Scientist: The target is an antibiotic biosynthesis monooxygenase from a Saprospiraceae bacterium.

Target sequence: MIRRIVRMHFLETYVPEFIRLFNERKGHILNFPGCVSLELYQDADTPGVWYTWSSWQSVEDLEHYRQSPFFRDTWKSIKPQFLVPPQAFTLRSENE

Starting minibinder: SGYYDDDEYYDEDGYYILRDAASFIAYLKSVMERRPGNLTLRELRQARRFFRDQVERDPDLSEGEKRANLAEFERVYREEVRRARRRARQ

Here is the predicted structure of the unmutated complex.
Amino acid sequence: MIRRIVRMHFLETYVPEFIRLFNERKGHILNFPGCVSLELYQDADTPGVWYTWSSWQSVEDLEHYRQSPFFRDTWKSIKPQFLVPPQAFTLRSENE
Amino acid sequence: SGYYDDDEYYDEDGYYILRDAASFIAYLKSVMERRPGNLTLRELRQARRFFRDQVERDPDLSEGEKRANLAEFERVYREEVRRARRRARQ
């Protein structure tokens, strides 16, 4: 099992629309093969900073999602709203 | 490259490739052009912190290149702060 954390730093005025979009699309992401969990967190100190925390059965499943038209359409919508470029981390357990 | 196609600033994973002050300034201008309004004072400070951290951590920049990039960004940053303050007075 792998975990994927994405740190996004939005323009502050976009945050309400991002939350709406995430809630609208969360279920579809969870239905992708190998998606185990998906959560959204706000940074405690910086209102524009948000993290998705997802778990996937494999790297291959994550890559299939990231290459999908669904992911690309979502990313195209939010990319113009980043104040600074995002960061992402792909993690695996020590037992793998 | 069009409004929806600015891949020259991003790697194959969709993350921005920071090269220098000019590239990051162009990125910020493109953000402002894609939406109505300008950056707030808080957003300008956050962008400044991001750029300084990226330059300071860049293993491919000499100390002189780091200073030059930081100085160039600071000049533009101060101009944008002045613009933001003028807007706040209106």
């Amino acid at each position: 099992m792998i975990r994927r954390i994405v740190r996004m730093h939005f323009l502050e005025t976009y945050v309400p629309e991002f939350i709406r979009l995430f809630n609208e699309r969360k279920g579809h992401i969870l239905n992708f093969p190998g998606c185990v969990s998906l959560e959204l967190y706000q940074d405690a100190d910086t209102p524009g900073v948000w993290y998705t925390w997802s778990s996937w059965q494999s790297v291959e499943d994550l890559e299939h999602y990231r290459q999908s038209p669904f992911f690309r359409d979502t990313w195209k919508s939010i990319k113009p709203q980043f104040l600074v470029p995002p960061q992402a981390f792909t993690l695996r357990s020590e037992n793998e | 490259s069009g409004y929806y196609d600015d891949d020259e600033y991003y790697d194959e994973d969709g993350y921005y490739i920071l090269r220098d002050a000019a590239s990051f300034i162009a990125y910020l201008k493109s953000v402002m052009e894609r939406r109505p309004g300008n950056l707030t004072l808080r957003e300008l400070r956050q962008a400044r912190r991001f750029f300084r951290d990226q330059v300071e951590r860049d293993p491919d920049l000499s100390e002189g290149e780091k200073r030059a990039n930081l100085a160039e960004f600071e000049r533009v940053y101060r101009e944008e702060v002045r613009r933001a303050r003028r807007r706040a007075r209106q």

Colleague: Every structure and every effect on binding here is computed rather than measured.

Scientist: The first trial is R34H. In the binder's first helix, Arg34 rests against the target's Pro80. What does histidine do there?

Colleague: Predicted affinity stays about the same. His34 makes no lasting contact with the target, which suggests that the touch on Pro80 contributes little. Arg34 stays.

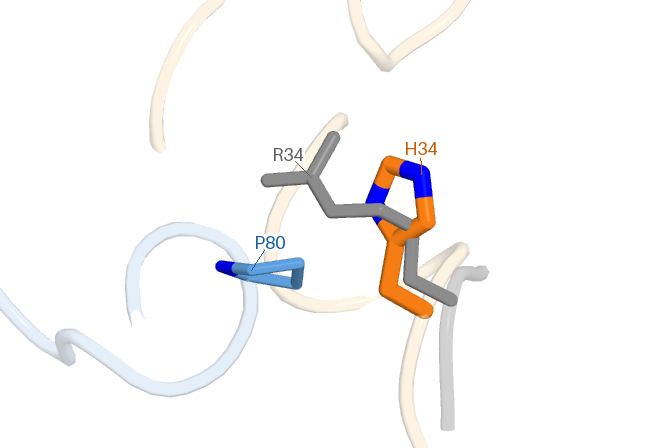
R34H beside target Pro80, with the old side chain in gray, the new one in orange and target residues in blue. Here and below, any dashes link polar atoms that lie close in one sampled model; only those that persist from model to model count as bonds in the text.

Scientist: How about D13N? The binder's loop residue Asp13 only grazes target Arg66.

Colleague: Again, predicted affinity hardly moves. Asn13 just brushes target Arg4 and Ala88. Neither side chain engages much, so the charge probably matters little, and the swap is set aside.

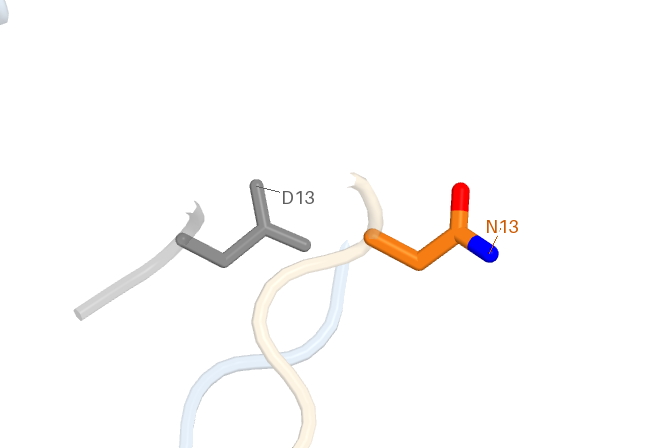
D13N, with no target residue near enough to show.

Scientist: In the binder's second helix, Gln46 lies against target His9 and hydrogen-bonds to it. What happens with Q46H?

Colleague: That is predicted to weaken binding. His46 still touches His9, but the hydrogen bond is gone, perhaps because the ring cannot place its polar atoms where the flexible amide does. Binder Glu43 also ends up near the like charge of target Glu12. Gln46 is retained.

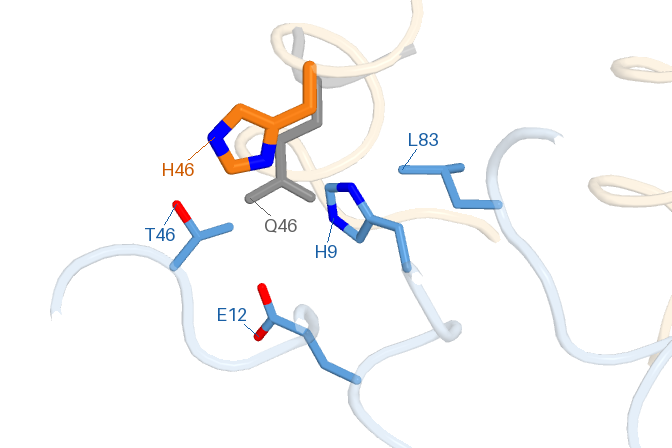
Q46H with target His9, Glu12, Thr46 and Leu83.

Scientist: One turn along that helix, Phe50 sits on the target's Val84 and Pro85. And F50W?

Colleague: Predicted affinity increases, making this the current lead. Trp50 meets the same two residues. Valine and proline offer a nonpolar surface, and the broader indole ring probably covers it more fully.

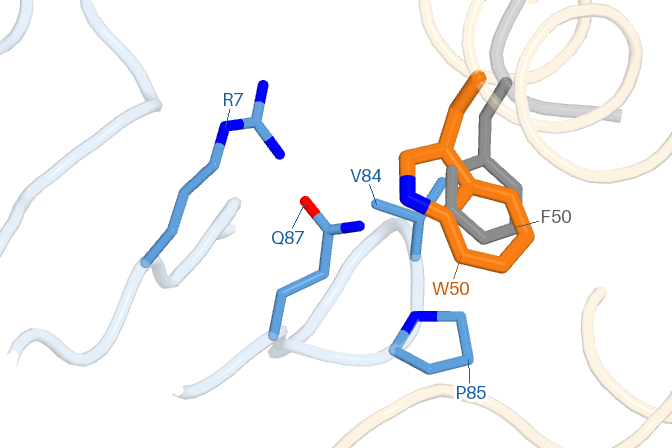
F50W with target Arg7, Val84, Pro85 and Gln87.

Scientist: Next is D13Y+Y15D+I25L+Y27F. What are those binder residues doing beforehand?

Colleague: In the loop, Asp13 now skims target Arg4 and Ala88, while Tyr15 leans on Phe89. In the first helix, Ile25 has no regular partner, and Tyr27 lies on target Val84 and Pro85 while hydrogen-bonding to the backbone of Phe82.

Together the swaps are predicted to strengthen binding, and all four enter the current lead. The binder shifts its position. Tyr13 packs against target Arg66 and Gln67, with a backbone hydrogen bond to Arg66, and Asp15 forms salt bridges with Arg4 and Arg66. Phe27 keeps the nonpolar contacts without the hydrogen bond, and Leu25 still has no partner. Elsewhere, binder Tyr10 reaches target Trp75, while binder Phe24, Val31 and Arg34 lose touch with Val84, Leu11 and Pro80, respectively. An acid between two arginines is an appealing explanation, but no single swap can take the credit.

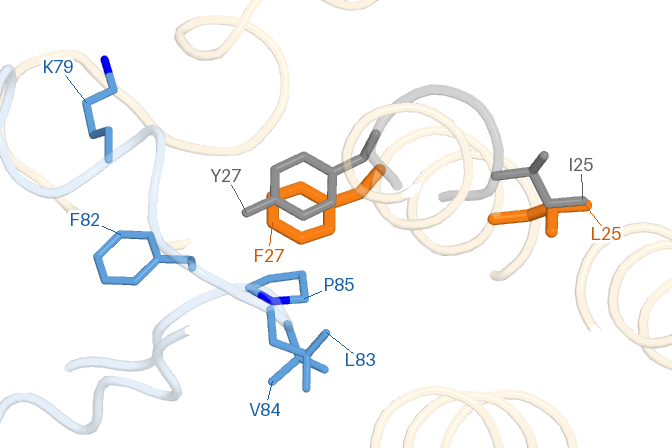
Y27F and I25L with target Lys79, Phe82, Leu83, Val84 and Pro85.

Scientist: Ala22, in the binder's first helix, has no consistent contact with the target. What does A22R do?

Colleague: Predicted affinity decreases sharply, so alanine stays. Arg22 finds no partner either, and the only new contact is binder Arg34 returning to target Pro80. The contacts don't explain the loss.

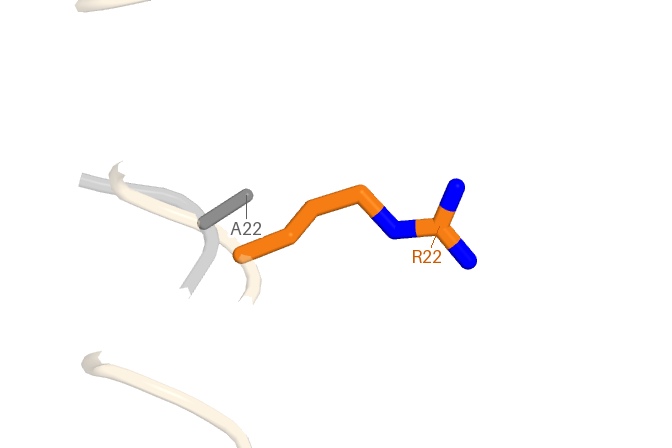
A22R, with no target residue within drawing range.

Scientist: Then R35E. Just past that helix, binder Arg35 touches target Leu11 and hydrogen-bonds to Gln81 and the backbone of Pro80.

Colleague: The swap is predicted to weaken binding greatly and is dropped. No reliable bound arrangement emerges. Arginine can donate a hydrogen bond to a backbone carbonyl, whereas the shorter, negative glutamate cannot, which may be the reason.

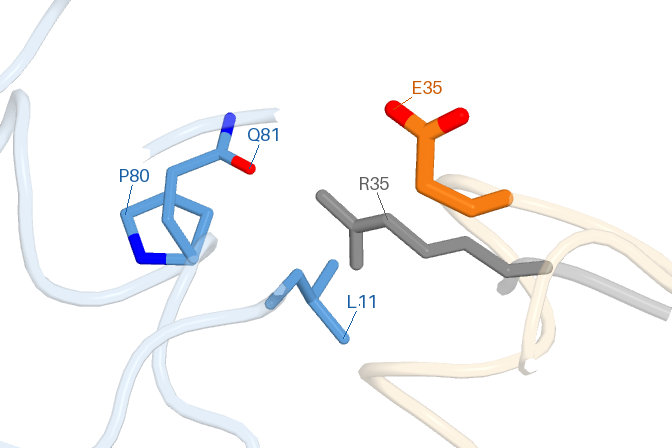
R35E with target Leu11, Pro80 and Gln81.

Scientist: The binder's own Glu12, in its long loop, forms a salt bridge with target Arg72. How does E12Y fare?

Colleague: There is a large decrease in predicted affinity, and the binder's placement becomes uncertain. Tyrosine cannot supply the negative charge, and its bulk may also disturb the loop. The current lead keeps its glutamate.

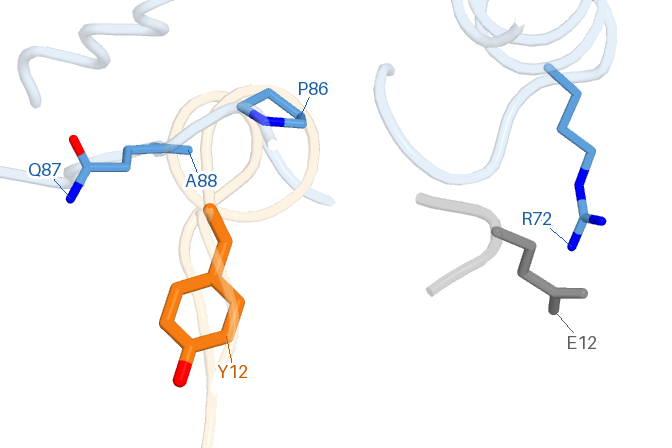
Binder E12Y with target Arg72, Pro86, Gln87 and Ala88.

Scientist: What about A21I? Ala21, in the binder's first helix, makes no sustained target contact.

Colleague: This one is predicted to strengthen binding and joins the current lead. Ile21 makes no such contact either, but binder Val31 now meets target Leu83. The larger side chain might adjust the binder's internal packing, though the contacts alone can't establish that.

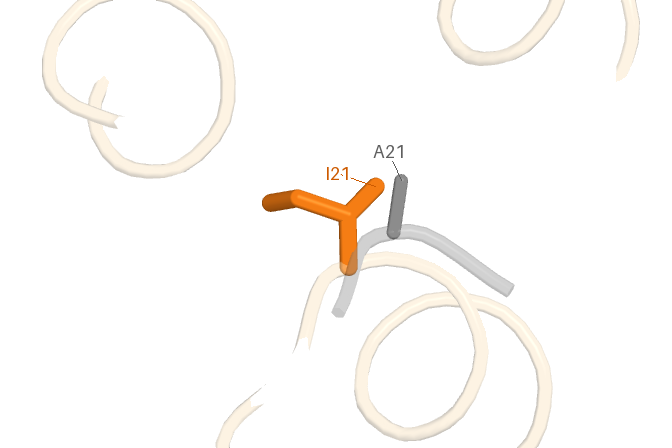
A21I, with no target residue close enough to appear.

Scientist: Now Y16W+F27L+Q46M+A47S. Binder Tyr16 rests on target Pro85, Phe27 on Val84 and Pro85, and Ala47 on Leu83, while Gln46 has its hydrogen bond to His9.

Colleague: Predicted affinity decreases steeply, with no dependable complex to inspect, and none of the swaps is kept. Methionine lacks the amide that bonds to His9, serine brings a hydroxyl to a greasy spot, and both aromatic positions change shape. Any of these could contribute.

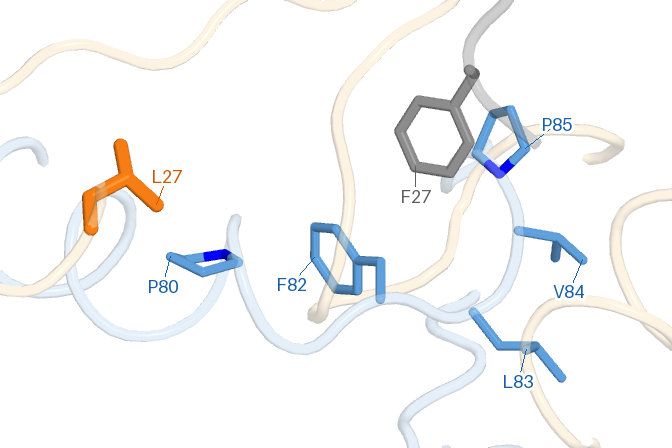
F27L with target Pro80, Phe82, Leu83, Val84 and Pro85.

Scientist: The binder's Tyr13 lies along target Arg66 and Gln67. What comes of Y13L alone?

Colleague: It is predicted to weaken binding severely, so Tyr13 stays. The variant has no clear docking position. A flat ring probably suits those long side chains better than branched leucine does. Aspartate and asparagine behave alike here before the binder shifts, so the reliance on tyrosine may belong to the newer arrangement.

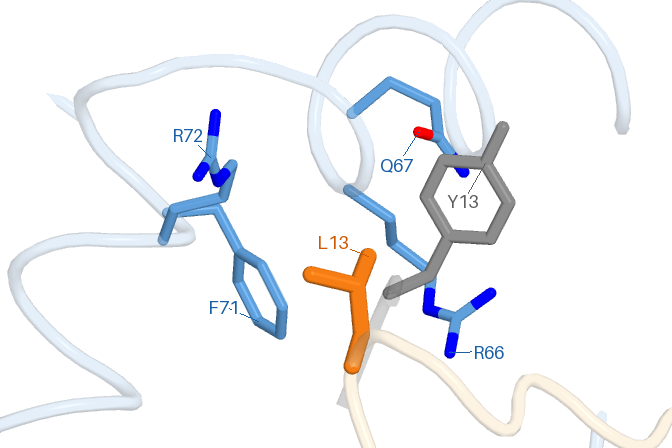
Y13L with target Arg66, Gln67, Phe71 and Arg72.

Scientist: And D6E? Asp6, near the start of the binder's loop, has no regular target partner.

Colleague: Predicted affinity is essentially unchanged, and the current lead stands. Glu6 has no partner either, and presumably serves just as well because it keeps the charge. Binder Asp11 and Gly14 gain backbone hydrogen bonds to target Trp75 and Arg66, respectively, and Tyr16 touches Arg4, without an evident net benefit.

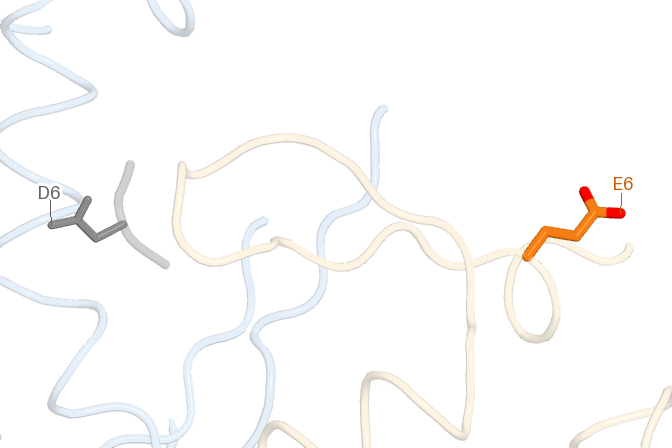
D6E, with no target residue nearby to display.

Scientist: Take Y13E+F27I+A47M+W50I. Binder Tyr13 contacts target Arg66 and Gln67, Phe27 and Trp50 share Val84 and Pro85, and Ala47 meets Leu83.

Colleague: The set is predicted to weaken binding drastically and is discarded. It yields no trustworthy complex. Three aromatic rings vanish at once, and methionine may crowd the space that alanine fills, but their effects can't be separated.

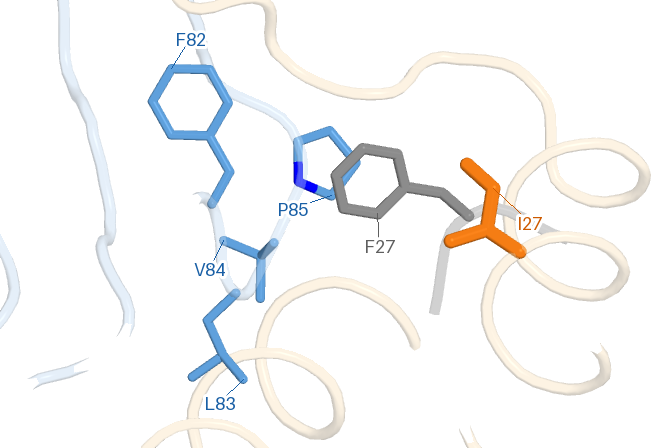
F27I with target Phe82, Leu83, Val84 and Pro85.

Scientist: What does D7Y+G14R+F27L+E43V replace?

Colleague: In the binder's loop, Asp7 brushes target Lys79, and Gly14 makes a backbone hydrogen bond to Trp75. Phe27 covers target Val84 and Pro85. Binder Glu43 touches target Leu11 and Leu83 and hydrogen-bonds to the backbone of target Glu12, despite their like charges.

Predicted affinity decreases heavily, so the current lead is unchanged. The bound position is too uncertain to read contacts from. Arginine may strain a loop that needs glycine's flexibility, and valine cannot make glutamate's side-chain hydrogen bonds, though neither swap is tested alone.

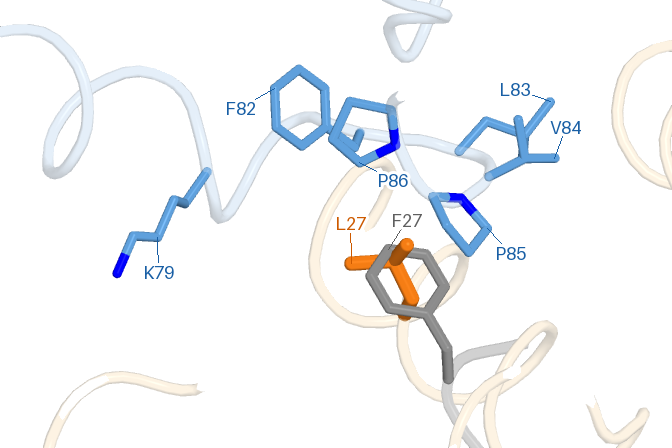
F27L with target Lys79, Phe82, Leu83, Val84, Pro85 and Pro86.

Scientist: Consider Y10R+F24W+L28T+Q46P. Binder Tyr10 nestles among target Trp75, Lys79, Phe82 and Pro86. Phe24 touches Pro85, Leu28 touches Val84, and Gln46 bonds to His9.

Colleague: These swaps are predicted to weaken binding markedly, and no convincing complex forms. Arginine would bring a positive charge beside target Lys79, threonine offers less nonpolar surface, and proline tends to break a helix. The cause could be any mix of the four, and none carries forward.

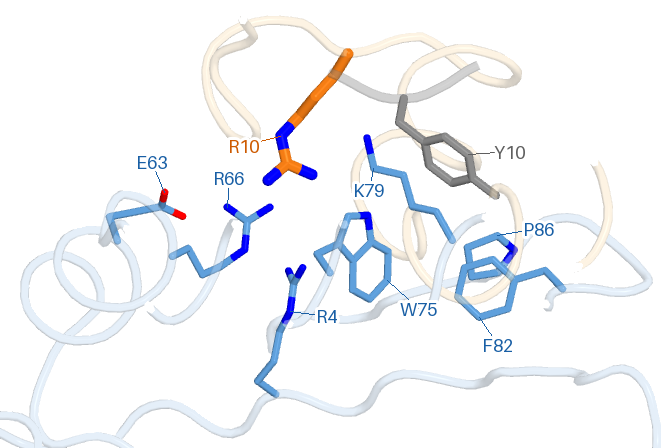
Y10R with target Arg4, Glu63, Arg66, Trp75, Lys79, Phe82 and Pro86.

Scientist: And Y13L+F24Q+M32F+N69I? Binder Tyr13 sits on target Arg66 and Gln67, and Phe24 on Pro85. Met32 in the first helix and Asn69 in the third have no steady target contacts.

Colleague: Here predicted affinity decreases by a wide margin, and the set is rejected. The binder moves, and none of the four new residues holds a target contact. Y13L is very costly in the predictions even alone, so it could be enough to explain this.

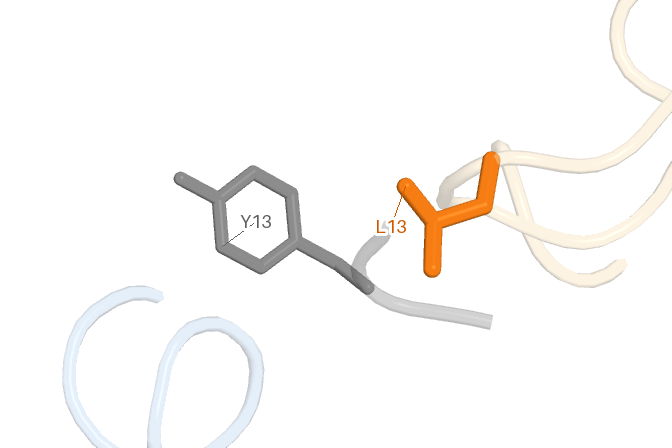
Y13L, with no target residue in range to be drawn.

Scientist: Which design comes out best overall?

Colleague: The one carrying D13Y+Y15D+A21I+I25L+Y27F+F50W. Its predicted affinity is far above that of the starting design, and its interface is modelled with confidence.

Final sequence: SGYYDDDEYYDEYGDYILRDIASFLAFLKSVMERRPGNLTLRELRQARRWFRDQVERDPDLSEGEKRANLAEFERVYREEVRRARRRARQ

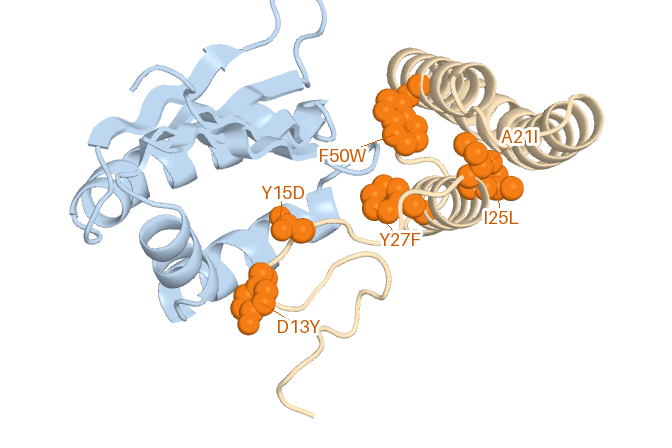
The whole final complex, with the target in pale blue, the binder in pale orange and side chains that differ from the start as orange spheres.

Scientist: So what does this target want from a binder?

Colleague: The predictions favor nonpolar cover over its Leu83, Val84 and Pro85. Binder Tyr16, Phe24, Phe27, Leu28 and Trp50 cover the valine and proline, with tryptophan preferred to phenylalanine at 50. Val31, Leu39 and Ala47 meet the leucine. Beside that patch, they favor binder Gln46 bonding to target His9, while binder Arg42 and Glu43 engage target Glu12.

In the binder's loop, the favored design has aromatic Tyr10 near target Trp75, aromatic Tyr13 against Arg66 and Gln67, and acidic side chains at 12 and 15, near Arg72 and the Arg4 and Arg66 pair, respectively. Support for Tyr10 and Asp15 comes only from contacts and combined swaps.

Away from direct contact, the predictions favor isoleucine at binder position 21 and alanine over arginine at 22. They argue against tyrosine at 12, leucine at 13, glutamate at 35 and histidine at 46, and against combinations that strip aromatic rings from the interface.